Student: The target is an ABM domain-containing protein from Pseudomonadota: MSPVVEVAEIRVTDPAGFEAAVAAARPFFLAAEGCLDLALHRVVETPETYRLLVTWRSIEDHMVTFRASDGFQRWRALASPYFAAPPVVTHSAAVAL

The starting design is a 90-residue minibinder: MSLREVAKLVYAIYEAMKNPDYFEYFSSDQELEYFIRYFAEMIGKNKEVRPLAEKLLKVAENPNLSKREKYEKVKKLLKEFVEEYKREHQ

In silico complex, binder last:
Amino acid sequence: MSPVVEVAEIRVTDPAGFEAAVAAARPFFLAAEGCLDLALHRVVETPETYRLLVTWRSIEDHMVTFRASDGFQRWRALASPYFAAPPVVTHSAAVAL
Amino acid sequence: MSLREVAKLVYAIYEAMKNPDYFEYFSSDQELEYFIRYFAEMIGKNKEVRPLAEKLLKVAENPNLSKREKYEKVKKLLKEFVEEYKREHQ
């Protein structure tokens, strides 16, 4: 299995509140089976929009195992009050250049 | 995955699905369908579980089911698997 990057694009109602929610949730991601890294980027052109970038050992570690965990539920409880629209999630793999 | 490993995963997902908030964490029809497909694909590699995996895929692919209907059908299929597994393995 190859590592992948979850790219969650999230439009929010309260940027500062959302950033605090992600910071609080960071330990839940990093403790998750297969989670290798987490980063949060704010979209410069549309600053109410963020990209949460999570590196997973496999898509299944994110989409199945993490979603079944208590950590996922804690993450969504912290963050979902700030969602202005449903998150848009894709997975990408590095291309060697 | 062994049958025992599959059963542990199914137990975990079924337990999560009993929480009413868990449904709300699937923010779109596509997100729920994607979850069901990956879950079915992962467990369907075990031939003893392939019948469940096929039923899950049929739910995910059914255009006449709402997000709520897909969720409830998946929950029921997982419940039935758990009950059968317990009868056969204590």

How does it sit on the target?

Tutor: None of these binders has been made or tested, so every structure and binding effect is a prediction. The binder's third helix lays Y34, F35, Y38, F39 and M42 across a largely nonpolar patch formed by target I59, E60, M63 and V64, joined by L9 from the first helix. On the second helix, Y22 and Y25 lie against target F72 and Q73. In the following loop, F26 rests on target R67, while binder E31 forms salt bridges with target R67 and R76.

Student: Binder A16 grazes target A68 and Q73, while Y22 touches target R67, F72 and Q73 and hydrogen-bonds to the R67 backbone. Where does A16→S + Y22→E stand relative to the start?

Tutor: Behind it in predicted binding, so the start stays. No reliable pose emerges. Glutamate may be a poor replacement for a ring lying against target F72, though the serine could also contribute.

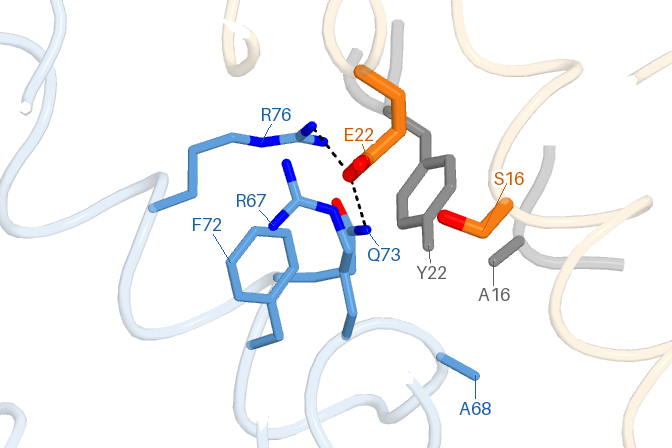
A16→S + Y22→E near target R67, A68, F72 and Q73, with old side chains gray, new ones orange and target residues blue. Here and below, any dashes link polar atoms that lie close in one sampled model; only those that persist from model to model count as bonds in the text.

Student: Binder Y25 contacts target F72, Q73 and R76, and Y38 contacts target I59 and E60. Would Y25→S + Y38→L be a gain or a loss?

Tutor: A large predicted gain, and both carry forward. S25 hydrogen-bonds to target R67 while still touching F72 and R76, and L38 adds target M63. Binder D21 gains a salt bridge to target R76 and S27 a hydrogen bond to the target's P87 backbone, although E31 loses its bridge to R67. Smaller side chains may let both helices settle more snugly.

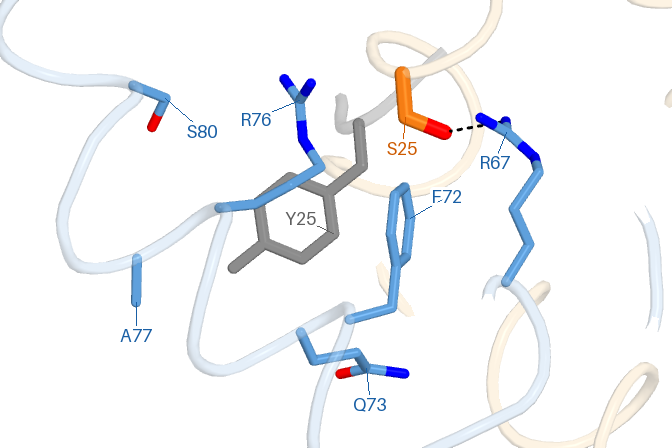
Y25→S among target R67, F72, Q73 and R76.

Student: In the binder's loop, F26 leans on target R67 and S27 holds the target's P87 backbone. What follows from F26→M + S27→D?

Tutor: Decline, predicted to be steep. Without a dependable pose, I can only infer that the loop misses its ring, its hydroxyl or both.

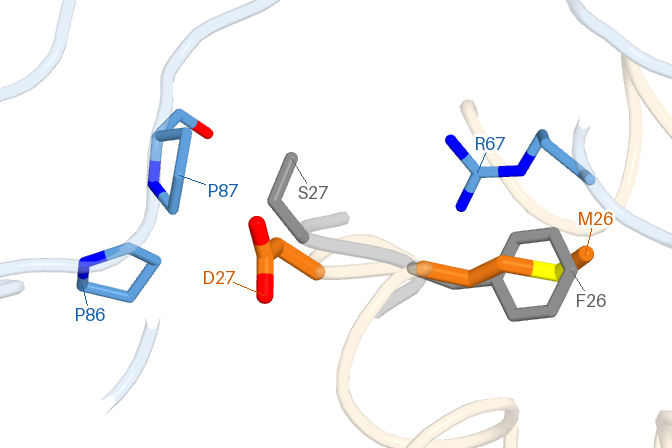
F26→M + S27→D beside target R67, P86 and P87.

Student: Binder A12, on the first helix, skims target A68, and S25 bonds to target R67. Is binding better with A12→F + S25→L?

Tutor: No, it is predicted to be much worse. F12 adds no real packing, and L25 touches only target F72. Binder N19, D21 and Y22 also lose polar links. Leucine has no hydroxyl to offer R67, and its bulk may displace the second helix.

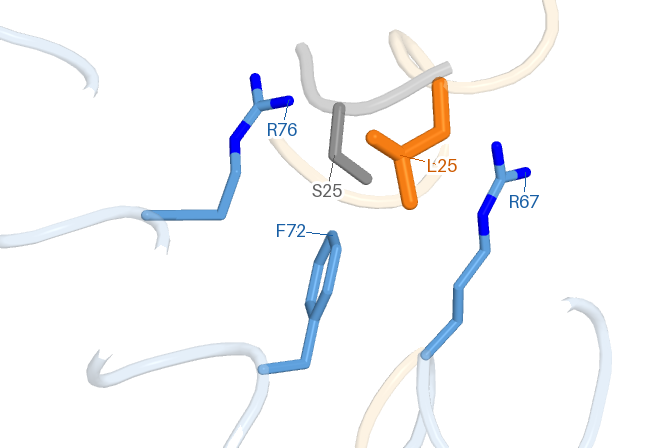
S25→L with target R67, F72 and R76.

Student: Binder Y22 and S25 both hydrogen-bond to target R67 and touch F72. What's the verdict on Y22→R + S25→N?

Tutor: Unfavorable, with far weaker binding expected. The pose is too uncertain to assign contacts, but an added positive charge near target R67 and R76 is a plausible liability.

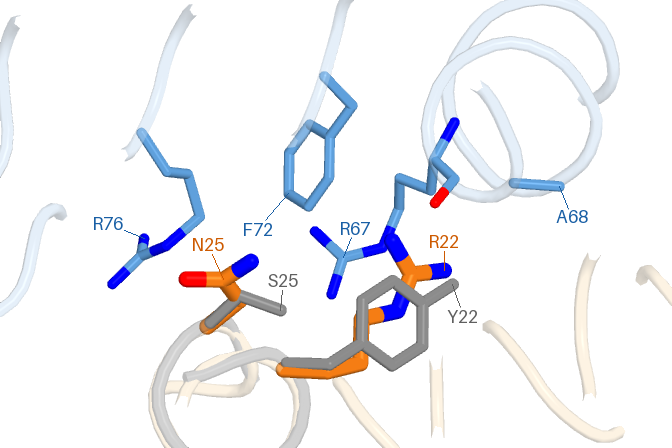
Y22→R + S25→N laid onto the earlier design's pose, near target R67, F72 and R76.

Student: Binder L9 sits against target V64, and Y34 against target I59. Where does L9→Q + Y34→R stand relative to the best design so far?

Tutor: Far behind in the predictions. Q9 only brushes target V64 and T65, R34 lies on target M63, and binder D21 loses its salt bridge. Both substitutions bring polar groups to a greasy patch, which probably repays little of the cost of shedding their water.

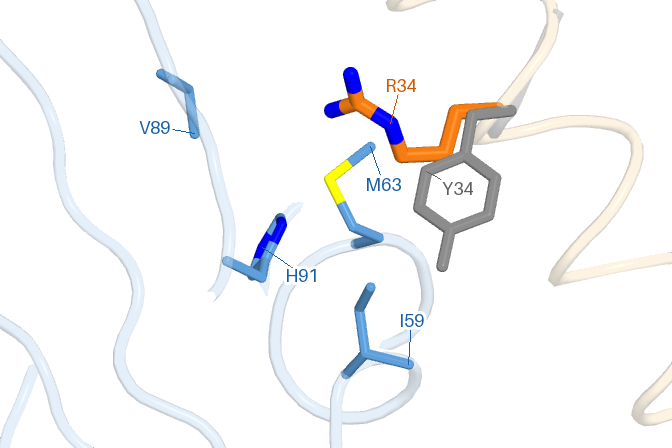
Y34→R near target I59, M63, V89 and H91.

Student: Returning to binder Y22 and S25, on target R67 and F72, would Y22→L + S25→T be a gain or a loss?

Tutor: A large predicted loss. Both keep their packing partners and T25 still bonds to target R67, but L22 cannot make tyrosine's bond to that residue's backbone. Binder D21 and S27 also lose their polar links. The missing hydroxyl or threonine's extra methyl may shift the fit.

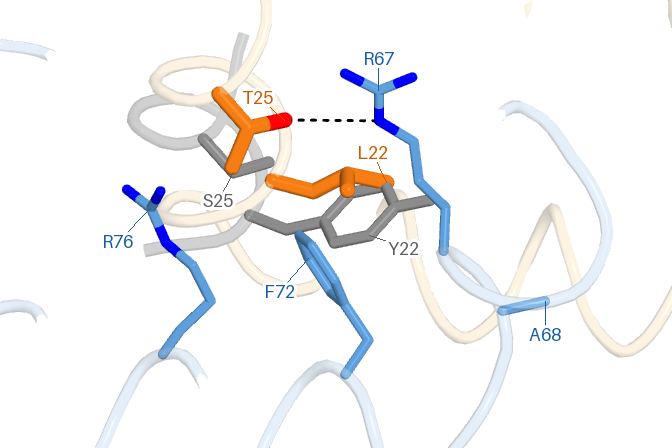
Y22→L + S25→T against target R67, F72 and R76.

Student: Binder L9 meets target V64, and L38 spans target I59, E60 and M63. What verdict describes L9→M + L38→Y?

Tutor: Decline, as modelled. The replacements touch the same residues, so those contacts don't explain it. Binder Y34 does leave target I59, perhaps crowded by a second ring one helical turn away.

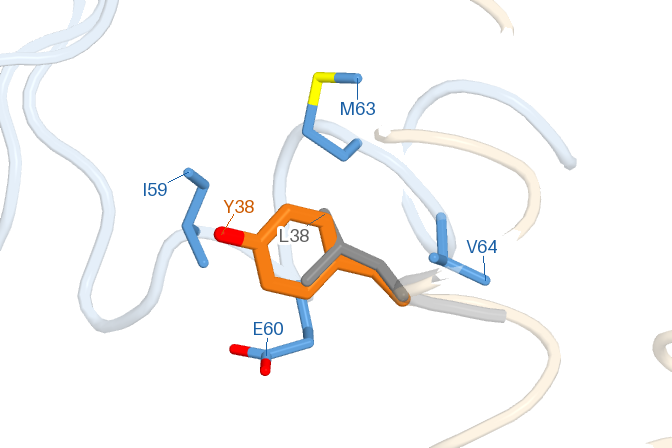
L38→Y over target I59, E60, M63 and V64.

Student: Binder S25 bonds to target R67, and F26 lies along that same arginine. Does S25→Q + F26→W bind better?

Tutor: No, the prediction is much worse. W26 stays on target R67 and Q25 touches target F72 and R76, but serine's hydrogen bond and the binder's D21 salt bridge disappear. Two larger residues may fit poorly around the arginines.

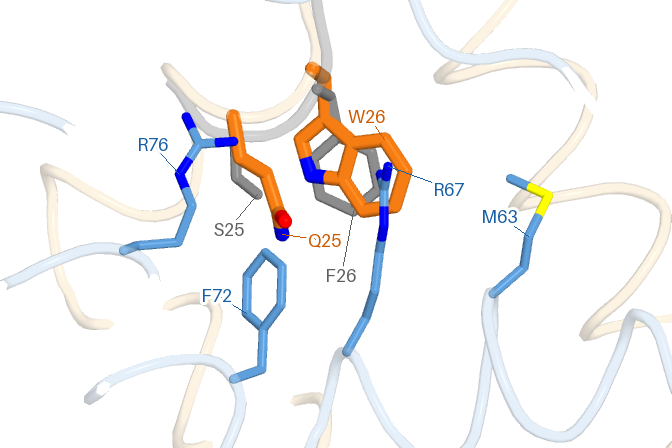
S25→Q + F26→W around target R67, F72 and R76.

Student: On the binder's third helix, Y34 touches target I59 and F35 touches target M63. What's the verdict on Y34→L + F35→A?

Tutor: Favorable, with stronger binding predicted, so this becomes the best design so far. L34 takes over target M63, while A35 hardly reaches M63 or V64. Binder E31 regains its bridge to target R67, although N19 and Y22 lose hydrogen bonds. Shedding two rings may seat the helix better, but neither substitution can be credited alone.

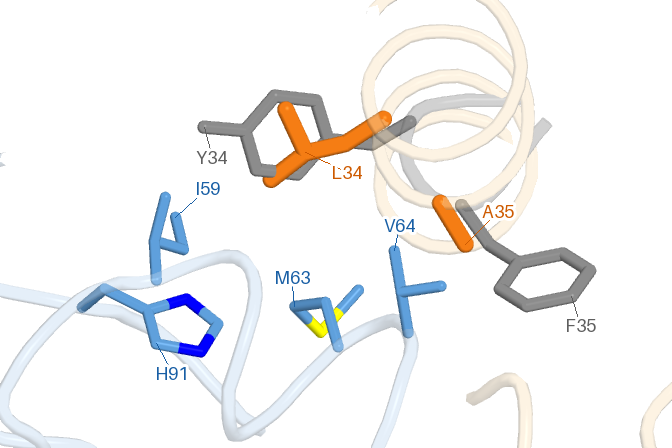
Y34→L + F35→A facing target I59, M63 and V64.

Student: With binder L9 on target V64 and L34 now on target M63, where does L9→I + L34→Y stand?

Tutor: Far behind in computed binding. I9 keeps target V64, but Y34 turns to target I59, and binder E31 loses its bridge. With only alanine at 35, leucine at 34 may be needed to cover target M63.

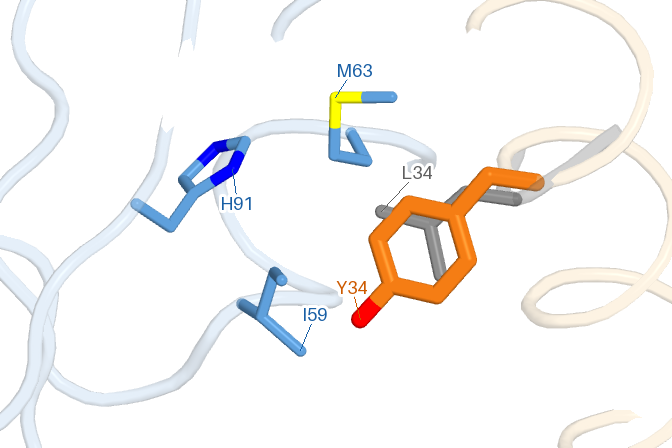
L34→Y near target I59, M63 and H91.

Student: Binder F26 still rests on target R67, and S27 bonds to target P87. Is F26→G + S27→D a gain or a loss?

Tutor: A heavy predicted loss. D27 forms a salt bridge with target R67, but G26 scarcely contacts anything, binder S25 lets go of target R67 and F72, and binder D21 loses its bridge. Glycine may loosen the loop more than a new charge pair can offset.

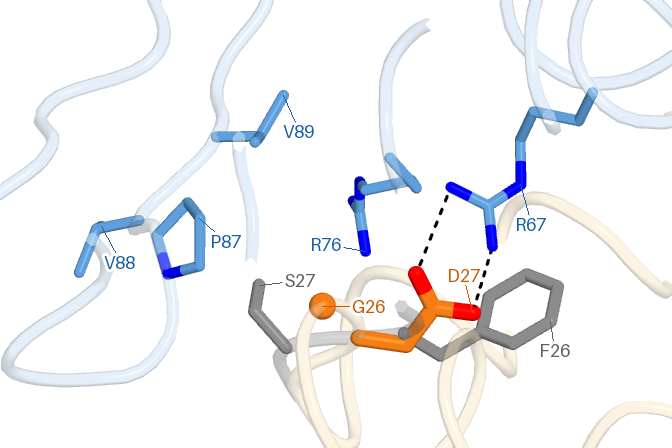
F26→G + S27→D beside target R67, R76, P87 and V89.

Student: Binder M42 covers target E60 and V64, while V82, on the fifth helix, has no stable target contact. A verdict on M42→E + V82→L?

Tutor: Decline, by prediction. Neither new residue holds a contact with the target. Glutamate gives up methionine's nonpolar packing and may be repelled by target E60, though an effect of L82 on the binder's fold remains possible.

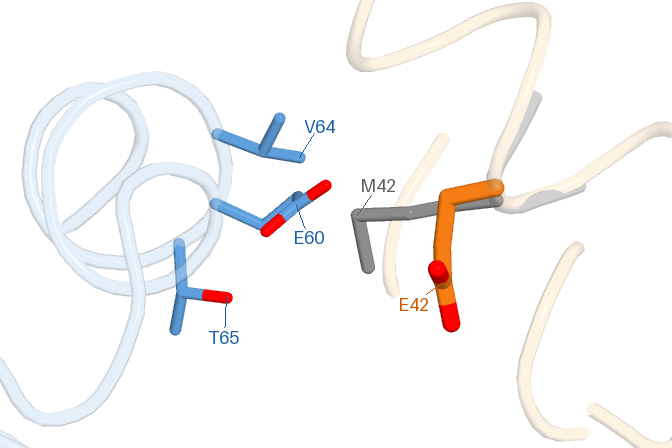
M42→E near target E60, V64 and T65.

Student: Binder F26 and E31 both engage target R67, one by packing and one by charge. Is binding better with F26→E + E31→F?

Tutor: No, it is expected to be worse. E26 bridges to target R67 and R76, and F31 touches target M63, R67 and V89. However, binder D21 loses its bridge, and S25 trades target R67 and F72 for a bond to R76. The new contacts seem to displace a better arrangement.

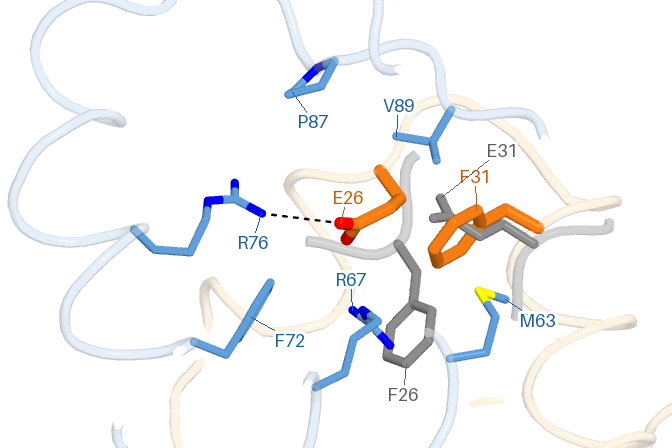
F26→E + E31→F among target M63, R67, R76 and V89.

Student: Binder A35 barely reaches target M63 and V64, and E54, on the fourth helix, makes no lasting target contact. What's the verdict on A35→M + E54→K?

Tutor: Indifferent, with no real change predicted, so neither is kept. M35 settles on target M63, while binder Y22 slips off target F72. Those effects may cancel.

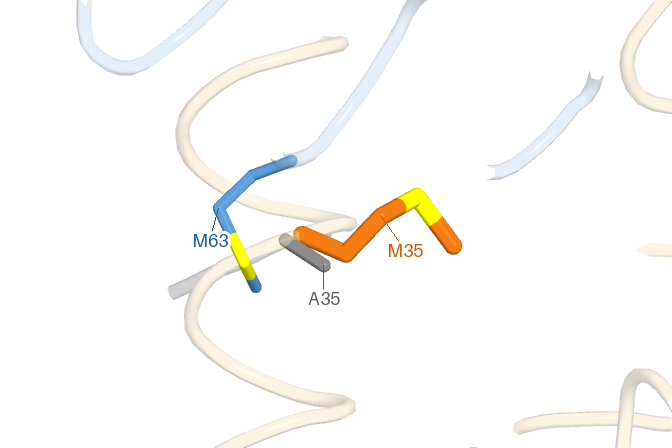
A35→M next to target M63.

Student: Binder D21 pairs with target R76, and A35 sits just short of target M63. Where does D21→Q + A35→Y stand?

Tutor: Far behind the best design so far, as modelled. Y35 reaches target M63 and R67, but neutral Q21 has no steady partner, and binder S25 comes away from target R76. The lost charge pair, the bulky ring or both could be responsible.

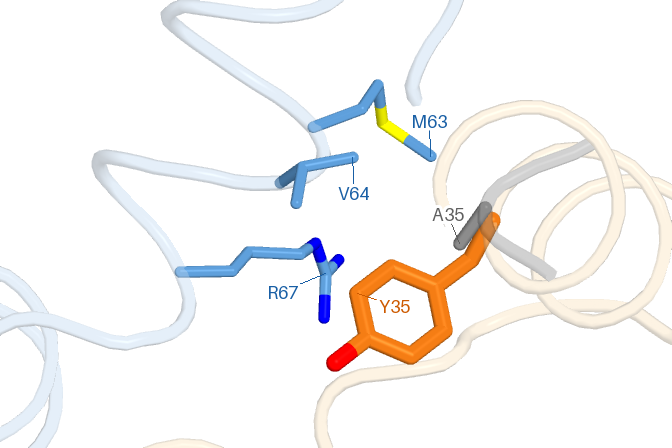
A35→Y with target M63, V64 and R67.

Student: Binder F26 lies on target R67, and F39 on target V64. Would F26→Q + F39→I be a gain or a loss?

Tutor: A predicted loss. I39 keeps target V64 and Q26 hydrogen-bonds to target R67, but binder S25 loses its own bond there and Y22 leaves target F72. Glutamine may compete with the serine, whereas phenylalanine supports the arginine without taking its hydrogen bonds.

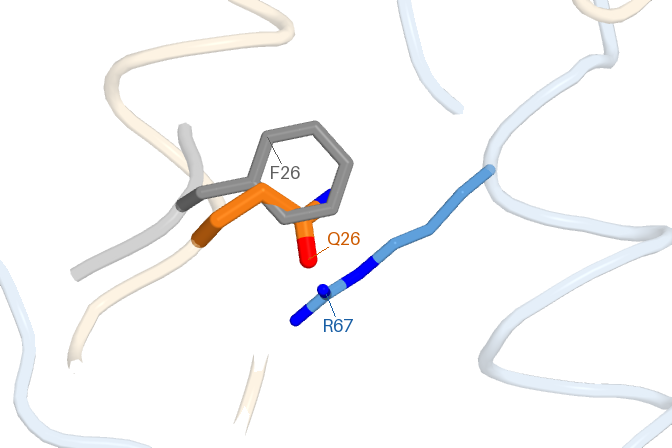
F26→Q beside target R67.

Student: Binder A16 lightly touches target Q73, and L38 covers target I59, E60 and M63. What comes of A16→G + L38→F?

Tutor: Decline, and a large one in the predictions. Both keep the same neighbors, but binder E31 loses its bridge to target R67, while some contacts appear elsewhere. Glycine tends to destabilize helices, and a rigid ring at 38 may fit less well than leucine.

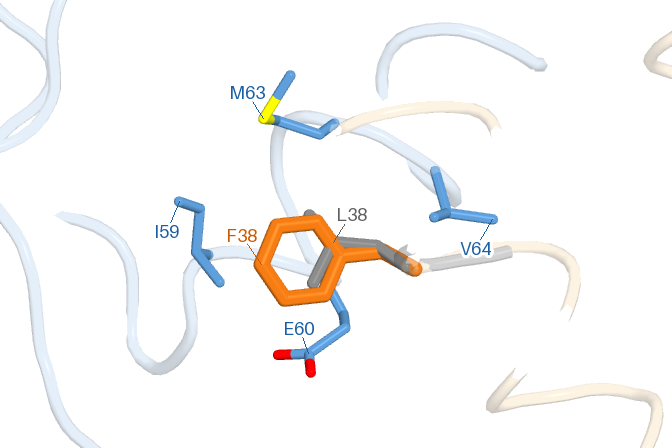
L38→F over target I59, E60, M63 and V64.

Student: Binder A35 only skims target M63 and V64, while F39 presses on V64. What's the verdict on A35→M + F39→T?

Tutor: Favorable, with stronger binding expected, and both are kept. M35 lies against target M63, while T39 just brushes V64. Binder A16 now meets target A68, and the S25 backbone bonds to target R67, although binder E41 comes near the like-charged target E60. Since A35→M makes no difference alongside E54→K, the smaller residue at 39 may be what helps, alone or by making room for methionine.

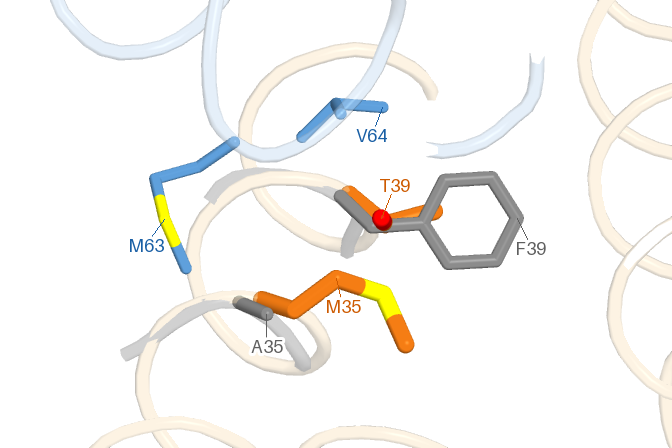
A35→M + F39→T facing target M63 and V64.

Student: Which design comes out best overall?

Tutor: The one carrying Y25→S + Y34→L + F35→M + Y38→L + F39→T, predicted to bind far better than the start, with a confidently modelled interface. Its sequence is: MSLREVAKLVYAIYEAMKNPDYFESFSSDQELELMIRLTAEMIGKNKEVRPLAEKLLKVAENPNLSKREKYEKVKKLLKEFVEEYKREHQ

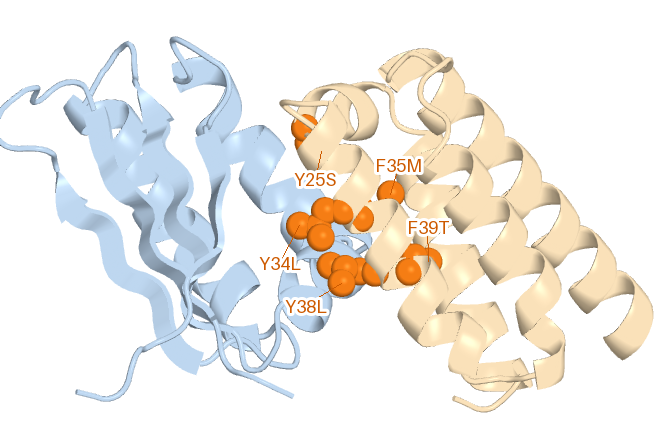
The whole final complex, with the target pale blue, the binder pale orange and side chains that differ from the start as orange spheres.

Student: So what does this target want from a binder?

Tutor: Over target I59, E60, M63 and V64, the predictions favor leucine and methionine: binder L9, L34, M35, L38 and M42, with a small residue at 39. A row of aromatic rings does less well there.

Around target R67, F72 and R76, they favor rings at binder 22 and 26, a small hydrogen-bonding serine at 25, and acids at 21 and 31 to pair with the arginines. Serine at 27 ties the loop to the target's P87 backbone.

They disfavor bulk at binder 25, rings at 38, charges at 22, 34 or 42, aspartate at 27, and glycine at 16 or 26. Because the substitutions come in pairs, each of these preferences is an inference. Across the variants, a new contact tends to be a poor trade when it disturbs the network around the target's two arginines.